# Substitutions in an antibody Fv designed against ketohydroxyglutarate aldolase

The target was ketohydroxyglutarate aldolase from Actinomycetes.

Target sequence: MTSPGERPVGWIVTVDEERTARLDEVVAELQAAGLRVNRVLTSLGMVHGRATEEQLEALRSVDGVVSVDREQEHRISPPDAEVQ

Starting Fv, numbered sequentially along each chain: VH: QVQLPESGPRLVKPSETLSLTCSVSGESISNSNYLWTWIRQHPGKGLEWIGNIFYNGKTSYSPSLKTRLTISIDTSKNQFYLRLNSATAADTAVYYCARIHFGFGPSGAYQYYIDVWGQGTTVTVSS VL: DIVMTQSPLSLPVTPGEPASISCRSSQSALNIIYEEDRDWYLQKPGQSPQLLIYLESNRASGVPDRFSGSGSGTYFTLKISRVEAEDVGVYYCMQSIHDRLTFGQGTKVEIK

Predicted structure:
């Protein structure tokens, strides 16, 4: 089995309420940490994007980040897991 | 199957607080791919977005209602709530709770849409 | 403020006719996001709204292929190739920008 290495997955980043007024600065820092931003939910203080699992700690380390939640995803199990 | 029944008083007196509950059944309200939303429809008129809540308590409110509006969530009861203070006759409407799906779908495309609606509850604000 | 302008507001049809409803955003929903959702919802008489089309052109589960969506820039359109009696109701366009949702005024489709 070949691991594809660094596959991006979806993340939801929640930002501290006090940083919401300058959310664009937090977004820039998240992008520098490797997040490919897809949506900014400005009033909710949330940033949705894609990054590899290896980048998770860098995202969590951005100043103003309260949490980083992994998006649930649908996928087909490996070939020996489910009868098709 | 996911269902979003709305409940609360059908008649509210002017100046009082309009309060509604949405009881989520068939799935956990604590899901990172859903926002929980309130939408209303005035008699003979179109749909008006009220606000959203994420399961961590973060909210987004319509600017026109923001000063009177509180949306809250209780994950242990699988419920979220609408409170609209200082009700007037202009708040008479059918109120819907709904679920927004947001994030990446199976195809990898980003999605942000309402996928489940409650059946709606009529609230009348009148003396 | 984003205003969604829907046209027409009333659309009487004969079953079997095509129908077209357009929606225009007062400005493009451009922010740092490269994608935005532009949806169509149908509210049949006495029912809650239901999703028809998302991301401008994708049919929701169970929606017949006589419904199609398209769009570019500030305009997007819903087409019904042949209206059936069950298609009566009010059609709403919707655009989401950041975490706000904005609906059009609605188009009432009814049998004339």
């Amino acid at each position: 089995m070949t691991s594809p290495g660094e596959r991006p997955v979806g993340w939801i980043v929640t930002v501290d309420e006090e940083r919401t007024a300058r959310l664009d600065e937090v977004v820039a820092e998240l992008q520098a940490a490797g997040l490919r931003v897809n949506r900014v939910l400005t009033s909710l203080g949330m940033v949705h994007g894609r990054a590899t699992e290896e980048q998770l700690e860098a995202l969590r380390s951005v100043d103003g980040v309260v949490s980083v939640d992994r998006e649930q995803e649908h996928r087909i199990s490996p070939p020996d897991a489910e009868v098709q | 199957q996911v269902q979003l029944p709305e409940s609360g008083p059908r008649l509210v007196k002017p100046s009082e607080t309009l309060s509604l509950t949405c009881s989520v059944s068939g799935e956990s309200i604590s899901n990172s791919n859903y926002l929980w939303t309130w939408i209303r429809q005035h008699p003979g008129k179109g749909l008006e977005w009220i606000g959203n809540i994420f399961y961590n308590g973060k909210t987004s409110y319509s600017p026109s209602l923001k000063t009177r509006l509180t949306i809250s969530i209780d994950t242990s009861k699988n419920q979220f709530y609408l409170r609209l203070n200082s009700a007037t006759a202009a708040d008479t409407a059918v109120y819907y709770c709904a679920r927004i799906h947001f994030g990446f779908g199976p195809s990898g495309a980003y999605q942000y849409y309402i996928d489940v609606w409650g059946q709606g509850t009529t609230v009348t604000v009148s003396s | 403020d984003i205003v969604m302008t829907q046209s027409p507001l009333s659309l009487p049809v004969t079953p079997g006719e095509p129908a077209s409803i357009s929606c225009r955003s007062s400005q493009s929903a451009l922010n740092i996001i490269y994608e935005e959702d532009r949806d169509w919802y149908l509210q049949k008489p006495g029912q809650s709204p239901q999703l028809l089309i998302y991301l401008e052109s994708n049919r929701a589960s169970g929606v017949p292929d006589r419904f199609s969506g398209s769009g570019s820039g500030t305009y997007f359109t819903l087409k019904i190739s042949r209206v059936e009696a069950e298609d009566v109701g009010v059609y709403y366009c919707m655009q989401s920008i950041h975490d706000r949702l904005t609906f059009g005024q609605g188009t009432k489709v009814e049998i004339k």

All structures and binding effects described here were computed, and none was measured.

## Heavy-chain H101Q

With heavy-chain H101Q, predicted binding stayed about level with that of the starting design. The histidine, in CDR-H3, had no steady contact with the target, and the glutamine only grazed target H74. Elsewhere, heavy-chain F54 and N56 reached target I12 and T14, respectively, without evident benefit. The starting design remained the current lead.

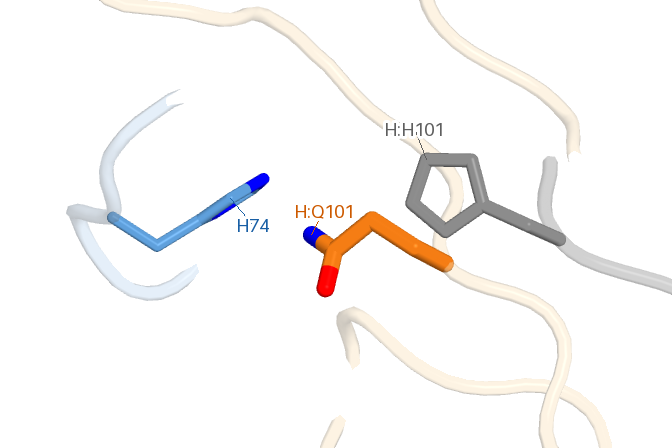
Heavy-chain H101Q beside target H74, with the old side chain in gray, the new one in orange and the target in blue. These views use one predicted model apiece and draw its polar contacts as dashes; the text follows the consensus of the predictions, so the two can differ.

## Heavy-chain F102M

When the Fv took on heavy-chain F102M, its engagement with the target was predicted to be preserved. The CDR-H3 phenylalanine had rested on a hydrophobic patch formed by target I12, L41 and M46. Methionine brushed these residues, along with target H48 and E71. A flexible nonpolar side chain apparently sufficed here, but it offered no advantage and was not kept.

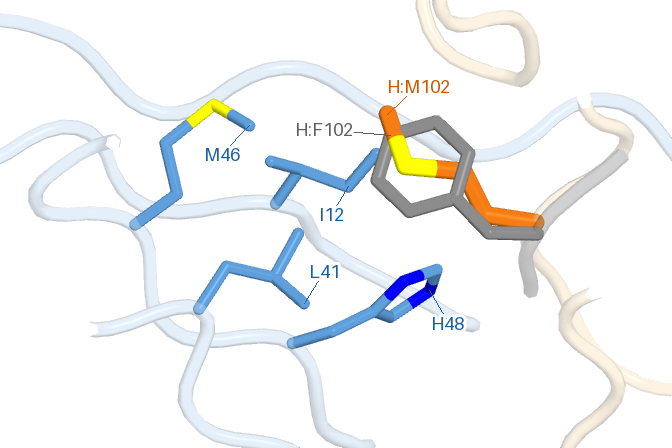
Heavy-chain F102M with target I12, L41, M46 and H48.

## Heavy-chain Y110T

Benchmarked against the current lead, the heavy-chain Y110T design ranked about equally for predicted binding. The CDR-H3 tyrosine had lain against target N38, R39 and H48, whereas the smaller threonine hydrogen-bonded to N38. That bond, with a new salt bridge between light-chain D37 and target R39, may have offset the lost packing. Tyrosine was retained.

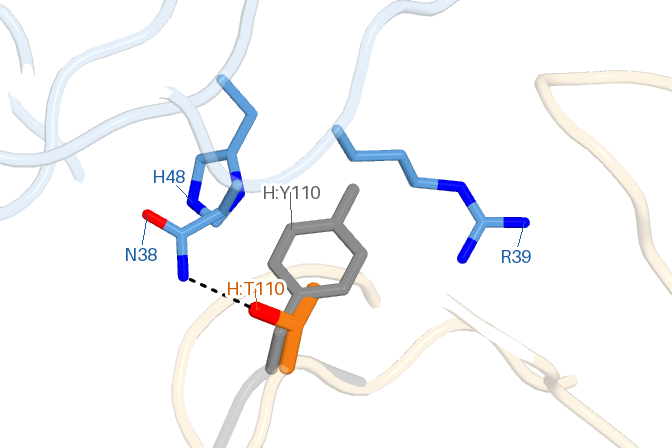
Heavy-chain Y110T with target N38, R39 and H48.

## Heavy-chain F54W and light-chain D99H

Relative to the current lead, heavy-chain F54W with light-chain D99H made the predicted interaction far weaker. Heavy-chain F54, in CDR-H2, had touched target M46. Light-chain D99, in CDR-L3, had fitted against target L41, S43 and L44 and hydrogen-bonded to the backbone of the last two.

The new design could not be placed reliably on the target. Histidine may have lost the backbone bonds that a carboxylate accepts so well, or tryptophan may have been too bulky. Their effects could not be separated, and both were discarded.

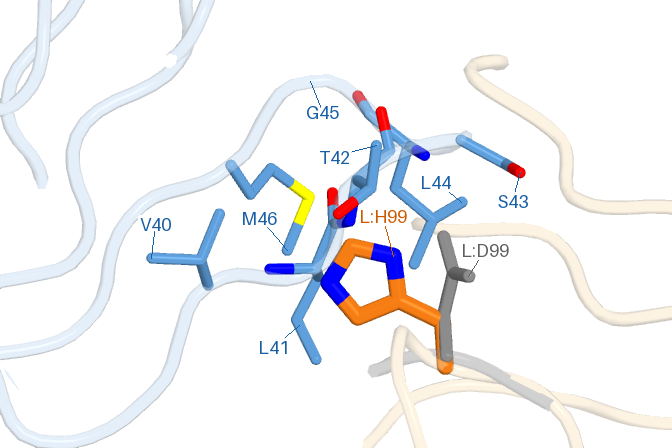
Light-chain D99H, laid onto the earlier design's pose, beside target V40 through M46.

## Heavy-chain L35D

The Fv bearing heavy-chain L35D was predicted to hold the target far less well than the current lead. This CDR-H1 leucine had made a hydrophobic contact with target L44. No dependable arrangement of the complex emerged with aspartate, but stripping water from a charge beside a nonpolar side chain was a plausible cost. Leucine stayed.

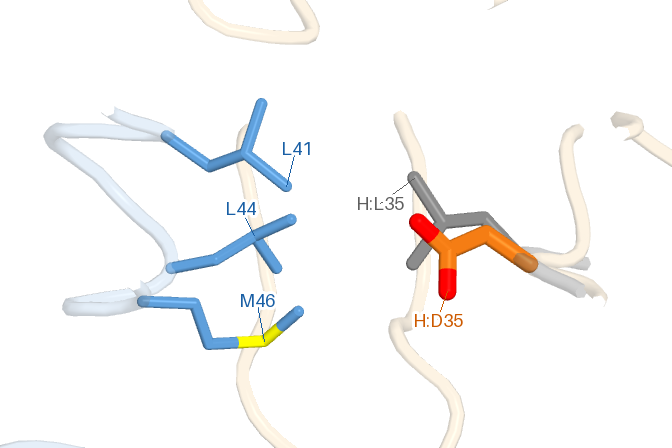
Heavy-chain L35D, superimposed on the earlier design's pose, with target L41, L44 and M46.

## Heavy-chain K58R

Given heavy-chain K58R, predicted binding rose. The CDR-H2 lysine had hydrogen-bonded to the backbone of target V15 and leaned on target L44. Arginine kept these contacts and added packing against target T14, a hydrogen bond to the L44 backbone and a salt bridge with target E17. Its broad guanidinium group can serve several acceptors at once, which probably suited this cluster of backbone carbonyls and an acidic side chain.

Heavy-chain F54 and N56 and light-chain D37 also gained contacts. This design became the current lead.

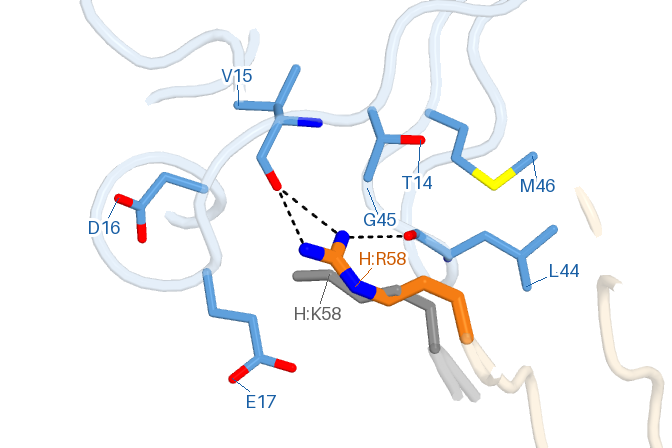
Heavy-chain K58R with target T14 through E17 and L44 through M46.

## Heavy-chain S60Y

Once heavy-chain S60Y was added, engagement was predicted to be severely impaired. The small CDR-H2 serine had sat against target L44. Tyrosine reached target S43 as well, but the Fv shifted on the target. Light-chain S96 and H98 lost their hydrogen bonds to target R39, and H98 traded a bond to target T42 for one to S43. The ring seemed too large to fit without disturbing the light chain's hold, and it was rejected.

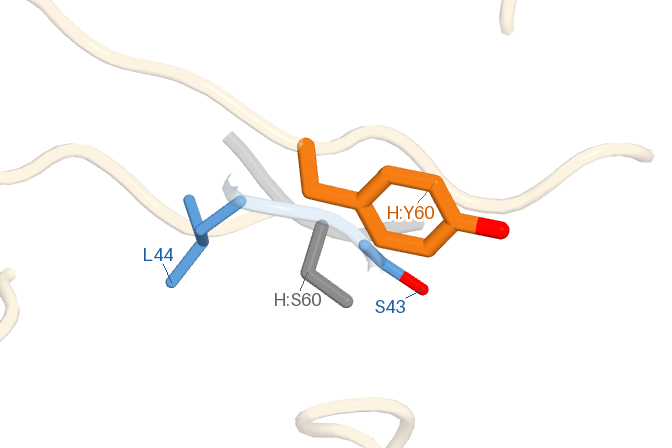
Heavy-chain S60Y with target S43 and L44.

## Heavy-chain S32N

Compared with the current lead, the heavy-chain S32N design ranked higher for predicted binding. The CDR-H1 serine had hydrogen-bonded to the backbone of target R70 and Q72. Asparagine preserved those bonds, packed against target I12 and Q72, and bonded to Q72 through its own backbone.

The longer polar side chain appeared to fill this site better, outweighing contacts lost by heavy-chain F54, Y55 and N56. S32N was carried forward with K58R.

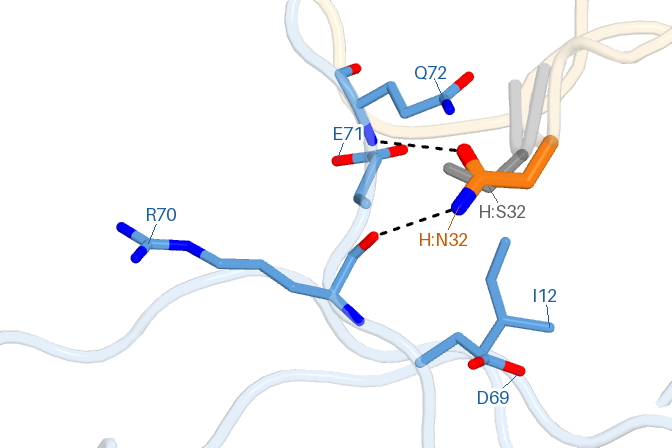
Heavy-chain S32N with target I12 and D69 through Q72.

## Light-chain S61K

Light-chain S61K made the modelled interaction neither stronger nor weaker than in the current lead. Neither serine nor lysine held a steady contact with the target from this CDR-L2 position, which probably explained the tolerance. New contacts between heavy-chain N33 and target E73 brought no clear gain, and the lead was unchanged.

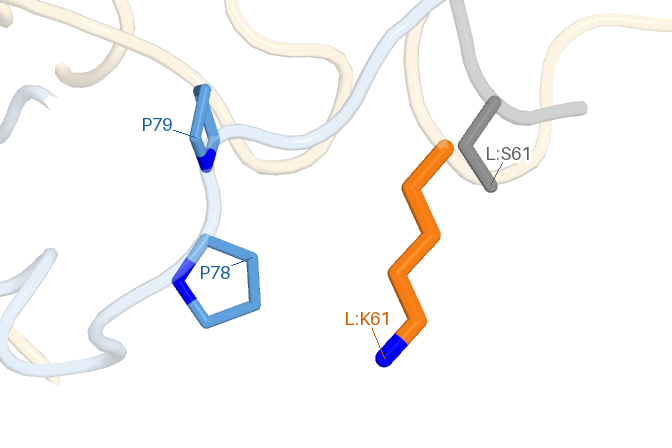
Light-chain S61K with target P78 and P79.

## Heavy-chain L35K

The design carrying heavy-chain L35K was expected to bind far worse than the current lead. Lysine still lay against target L44, as leucine had, but heavy-chain S60 lost its contact with that residue, and heavy-chain Y112 came away from target R39 and L41. Since both charges had now fared badly at position 35, the likely requirement was a nonpolar side chain. Leucine was again kept.

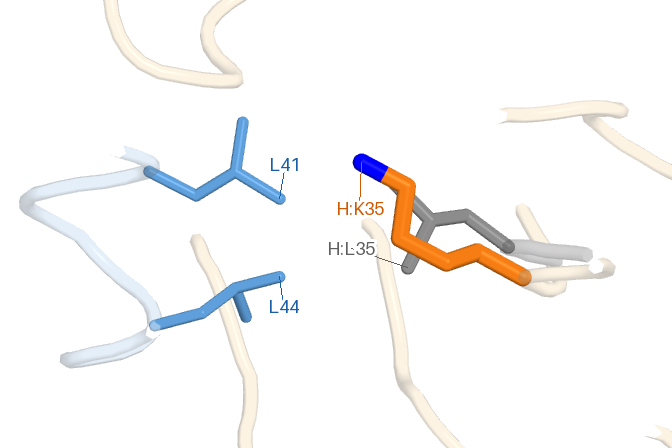
Heavy-chain L35K with target L41 and L44.

## Heavy-chain F104Y

With heavy-chain F104Y, computed binding held roughly steady. The CDR-H3 phenylalanine had nestled among target G10, N38, G49, R50 and E71, its backbone bonding to E71. Tyrosine packed against target G10, H48 and R50 and hydrogen-bonded to N38 and R50, but gave up the E71 bond. The hydroxyl apparently exchanged one set of contacts for another of similar worth, and it was not adopted.

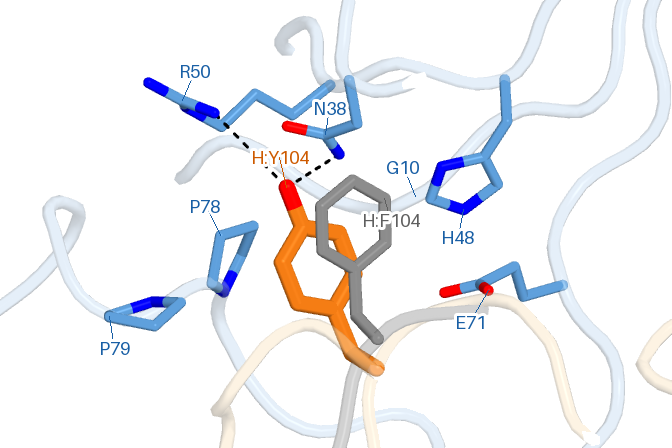
Heavy-chain F104Y with target residues including G10, N38, H48, R50 and E71.

## Heavy-chain H101Q and Y112F

When the Fv took on heavy-chain H101Q and Y112F together, its predicted engagement was enhanced. In the current lead, H101 had packed against and hydrogen-bonded to target H74, which glutamine only skimmed. Further along CDR-H3, Y112 had contacted target R39 and L41, whereas phenylalanine kept only R39. Light-chain D99 gained a bond to the backbone of target T42, while heavy-chain N33 and R58 lost contacts.

These changes did not readily explain the improvement. H101Q alone had been neutral, but in a different background, and Y112F had not been tested alone, so neither could take the credit. Both passed into the new lead.

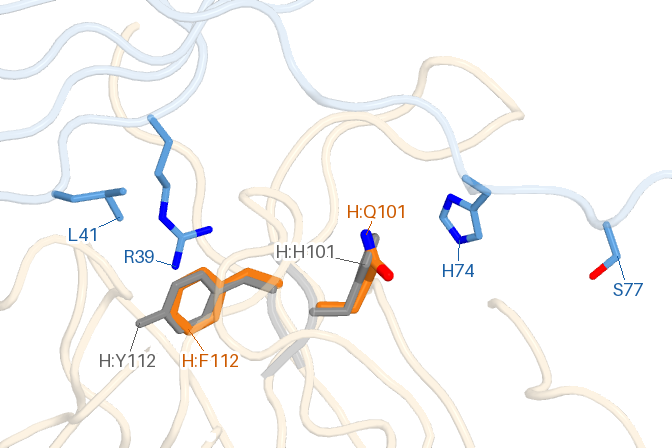
Heavy-chain H101Q and Y112F with target R39, L41, H74 and S77.

## Light-chain Y34F

Set against the current lead, the light-chain Y34F design ranked about the same for predicted binding. The CDR-L1 tyrosine had touched target V40, while phenylalanine made no lasting contact. The contact with V40 therefore seemed to contribute little, and the substitution was left out.

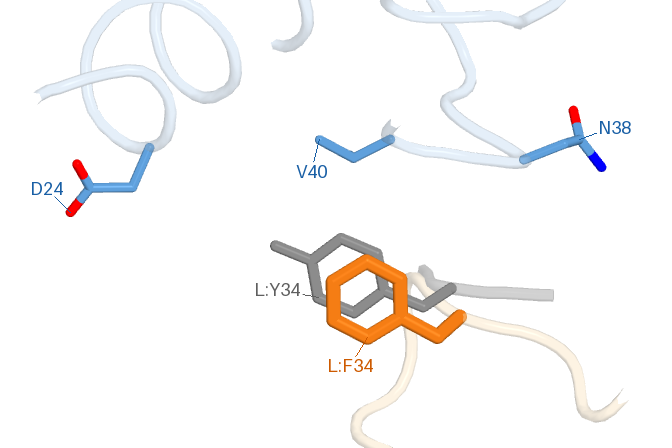
Light-chain Y34F with target D24, N38 and V40.

## Heavy-chain Y34F

Heavy-chain Y34F left the computed interaction about as strong as in the current lead. This CDR-H1 tyrosine had only just reached target H74, and phenylalanine had no steady partner on the target. The hydroxyl appeared dispensable, but removing it gained nothing, so the lead stood.

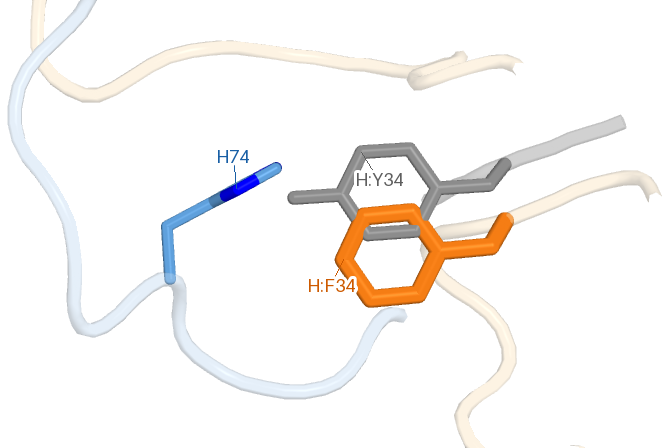
Heavy-chain Y34F with target H74.

## Heavy-chain G108T and light-chain I33S

The Fv bearing heavy-chain G108T and light-chain I33S was predicted to hold the target about as well as the current lead. In CDR-H3, the glycine's backbone hydrogen bond to target R50 gave way to a glancing contact from threonine. In CDR-L1, serine lost the isoleucine's faint contacts with target Q31, V37, N38 and R39. Gains elsewhere, including a backbone bond from heavy-chain G105 to target E71, may have compensated. Neither substitution was kept.

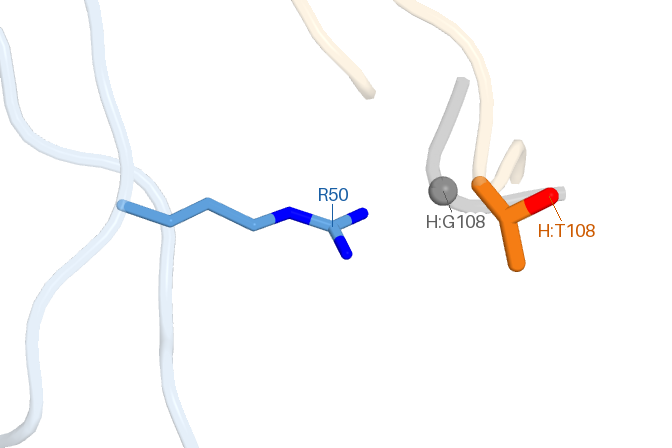
Heavy-chain G108T with target R50.

## Heavy-chain S60I

Given heavy-chain S60I, predicted binding dropped below that of the current lead. Serine had lightly touched target S43 and L44, whereas isoleucine pressed against S43. Hydrogen bonds regained by heavy-chain N33 and R58 did not rescue the design. As with tyrosine, the result suggested little room beside this target loop, and serine was retained.

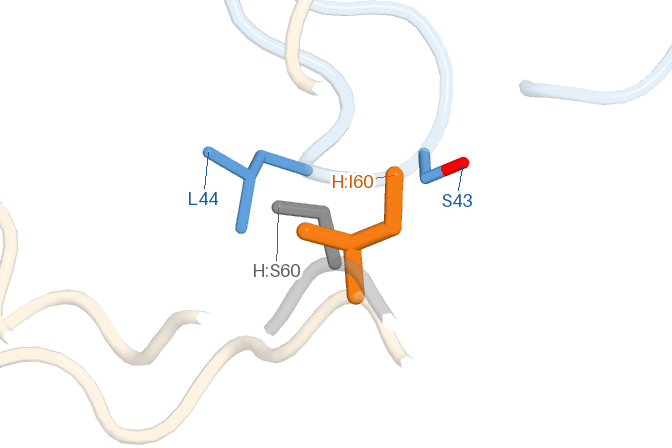
Heavy-chain S60I with target S43 and L44.

## Heavy-chain S32N, K58R, H101Q and Y112F together

The best design overall carried these four heavy-chain substitutions and ranked far above the starting Fv for predicted binding. Its interface was modelled with confidence.

Final sequence: VH: QVQLPESGPRLVKPSETLSLTCSVSGESISNNNYLWTWIRQHPGKGLEWIGNIFYNGRTSYSPSLKTRLTISIDTSKNQFYLRLNSATAADTAVYYCARIQFGFGPSGAYQFYIDVWGQGTTVTVSS VL: DIVMTQSPLSLPVTPGEPASISCRSSQSALNIIYEEDRDWYLQKPGQSPQLLIYLESNRASGVPDRFSGSGSGTYFTLKISRVEAEDVGVYYCMQSIHDRLTFGQGTKVEIK

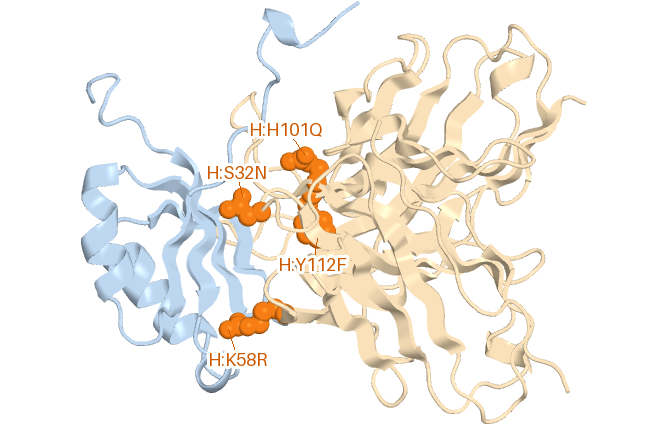
The whole final complex, with the target in pale blue, the Fv in pale orange and the side chains that differ from the start as orange spheres.

## What the predictions favored

The target loop around L44 was the least forgiving region tested. There the predictions favored a nonpolar leucine at heavy-chain 35 and a small serine at heavy-chain 60. They also favored keeping heavy-chain F54, against target M46, and light-chain D99, bonded to the loop backbone, although these were changed only together.

The gains traceable to single substitutions came from polar side chains that kept existing bonds and reached further: arginine at heavy-chain 58, toward target E17 and nearby backbone, and asparagine at heavy-chain 32, along target R70 to Q72. Heavy-chain Q101 and F112 were favored as a pair.

Heavy-chain F102, F104 and Y110 covered the target's strands and tolerated methionine, tyrosine and threonine, respectively, while light-chain S96 and H98 hydrogen-bonded to target R39. Substitutions at the margins, such as position 34 of either chain or light-chain 61, made little difference. The changes to avoid, according to the predictions, were a charge of either sign at heavy-chain 35, bulk at heavy-chain 60, and the combination of heavy-chain F54W with light-chain D99H.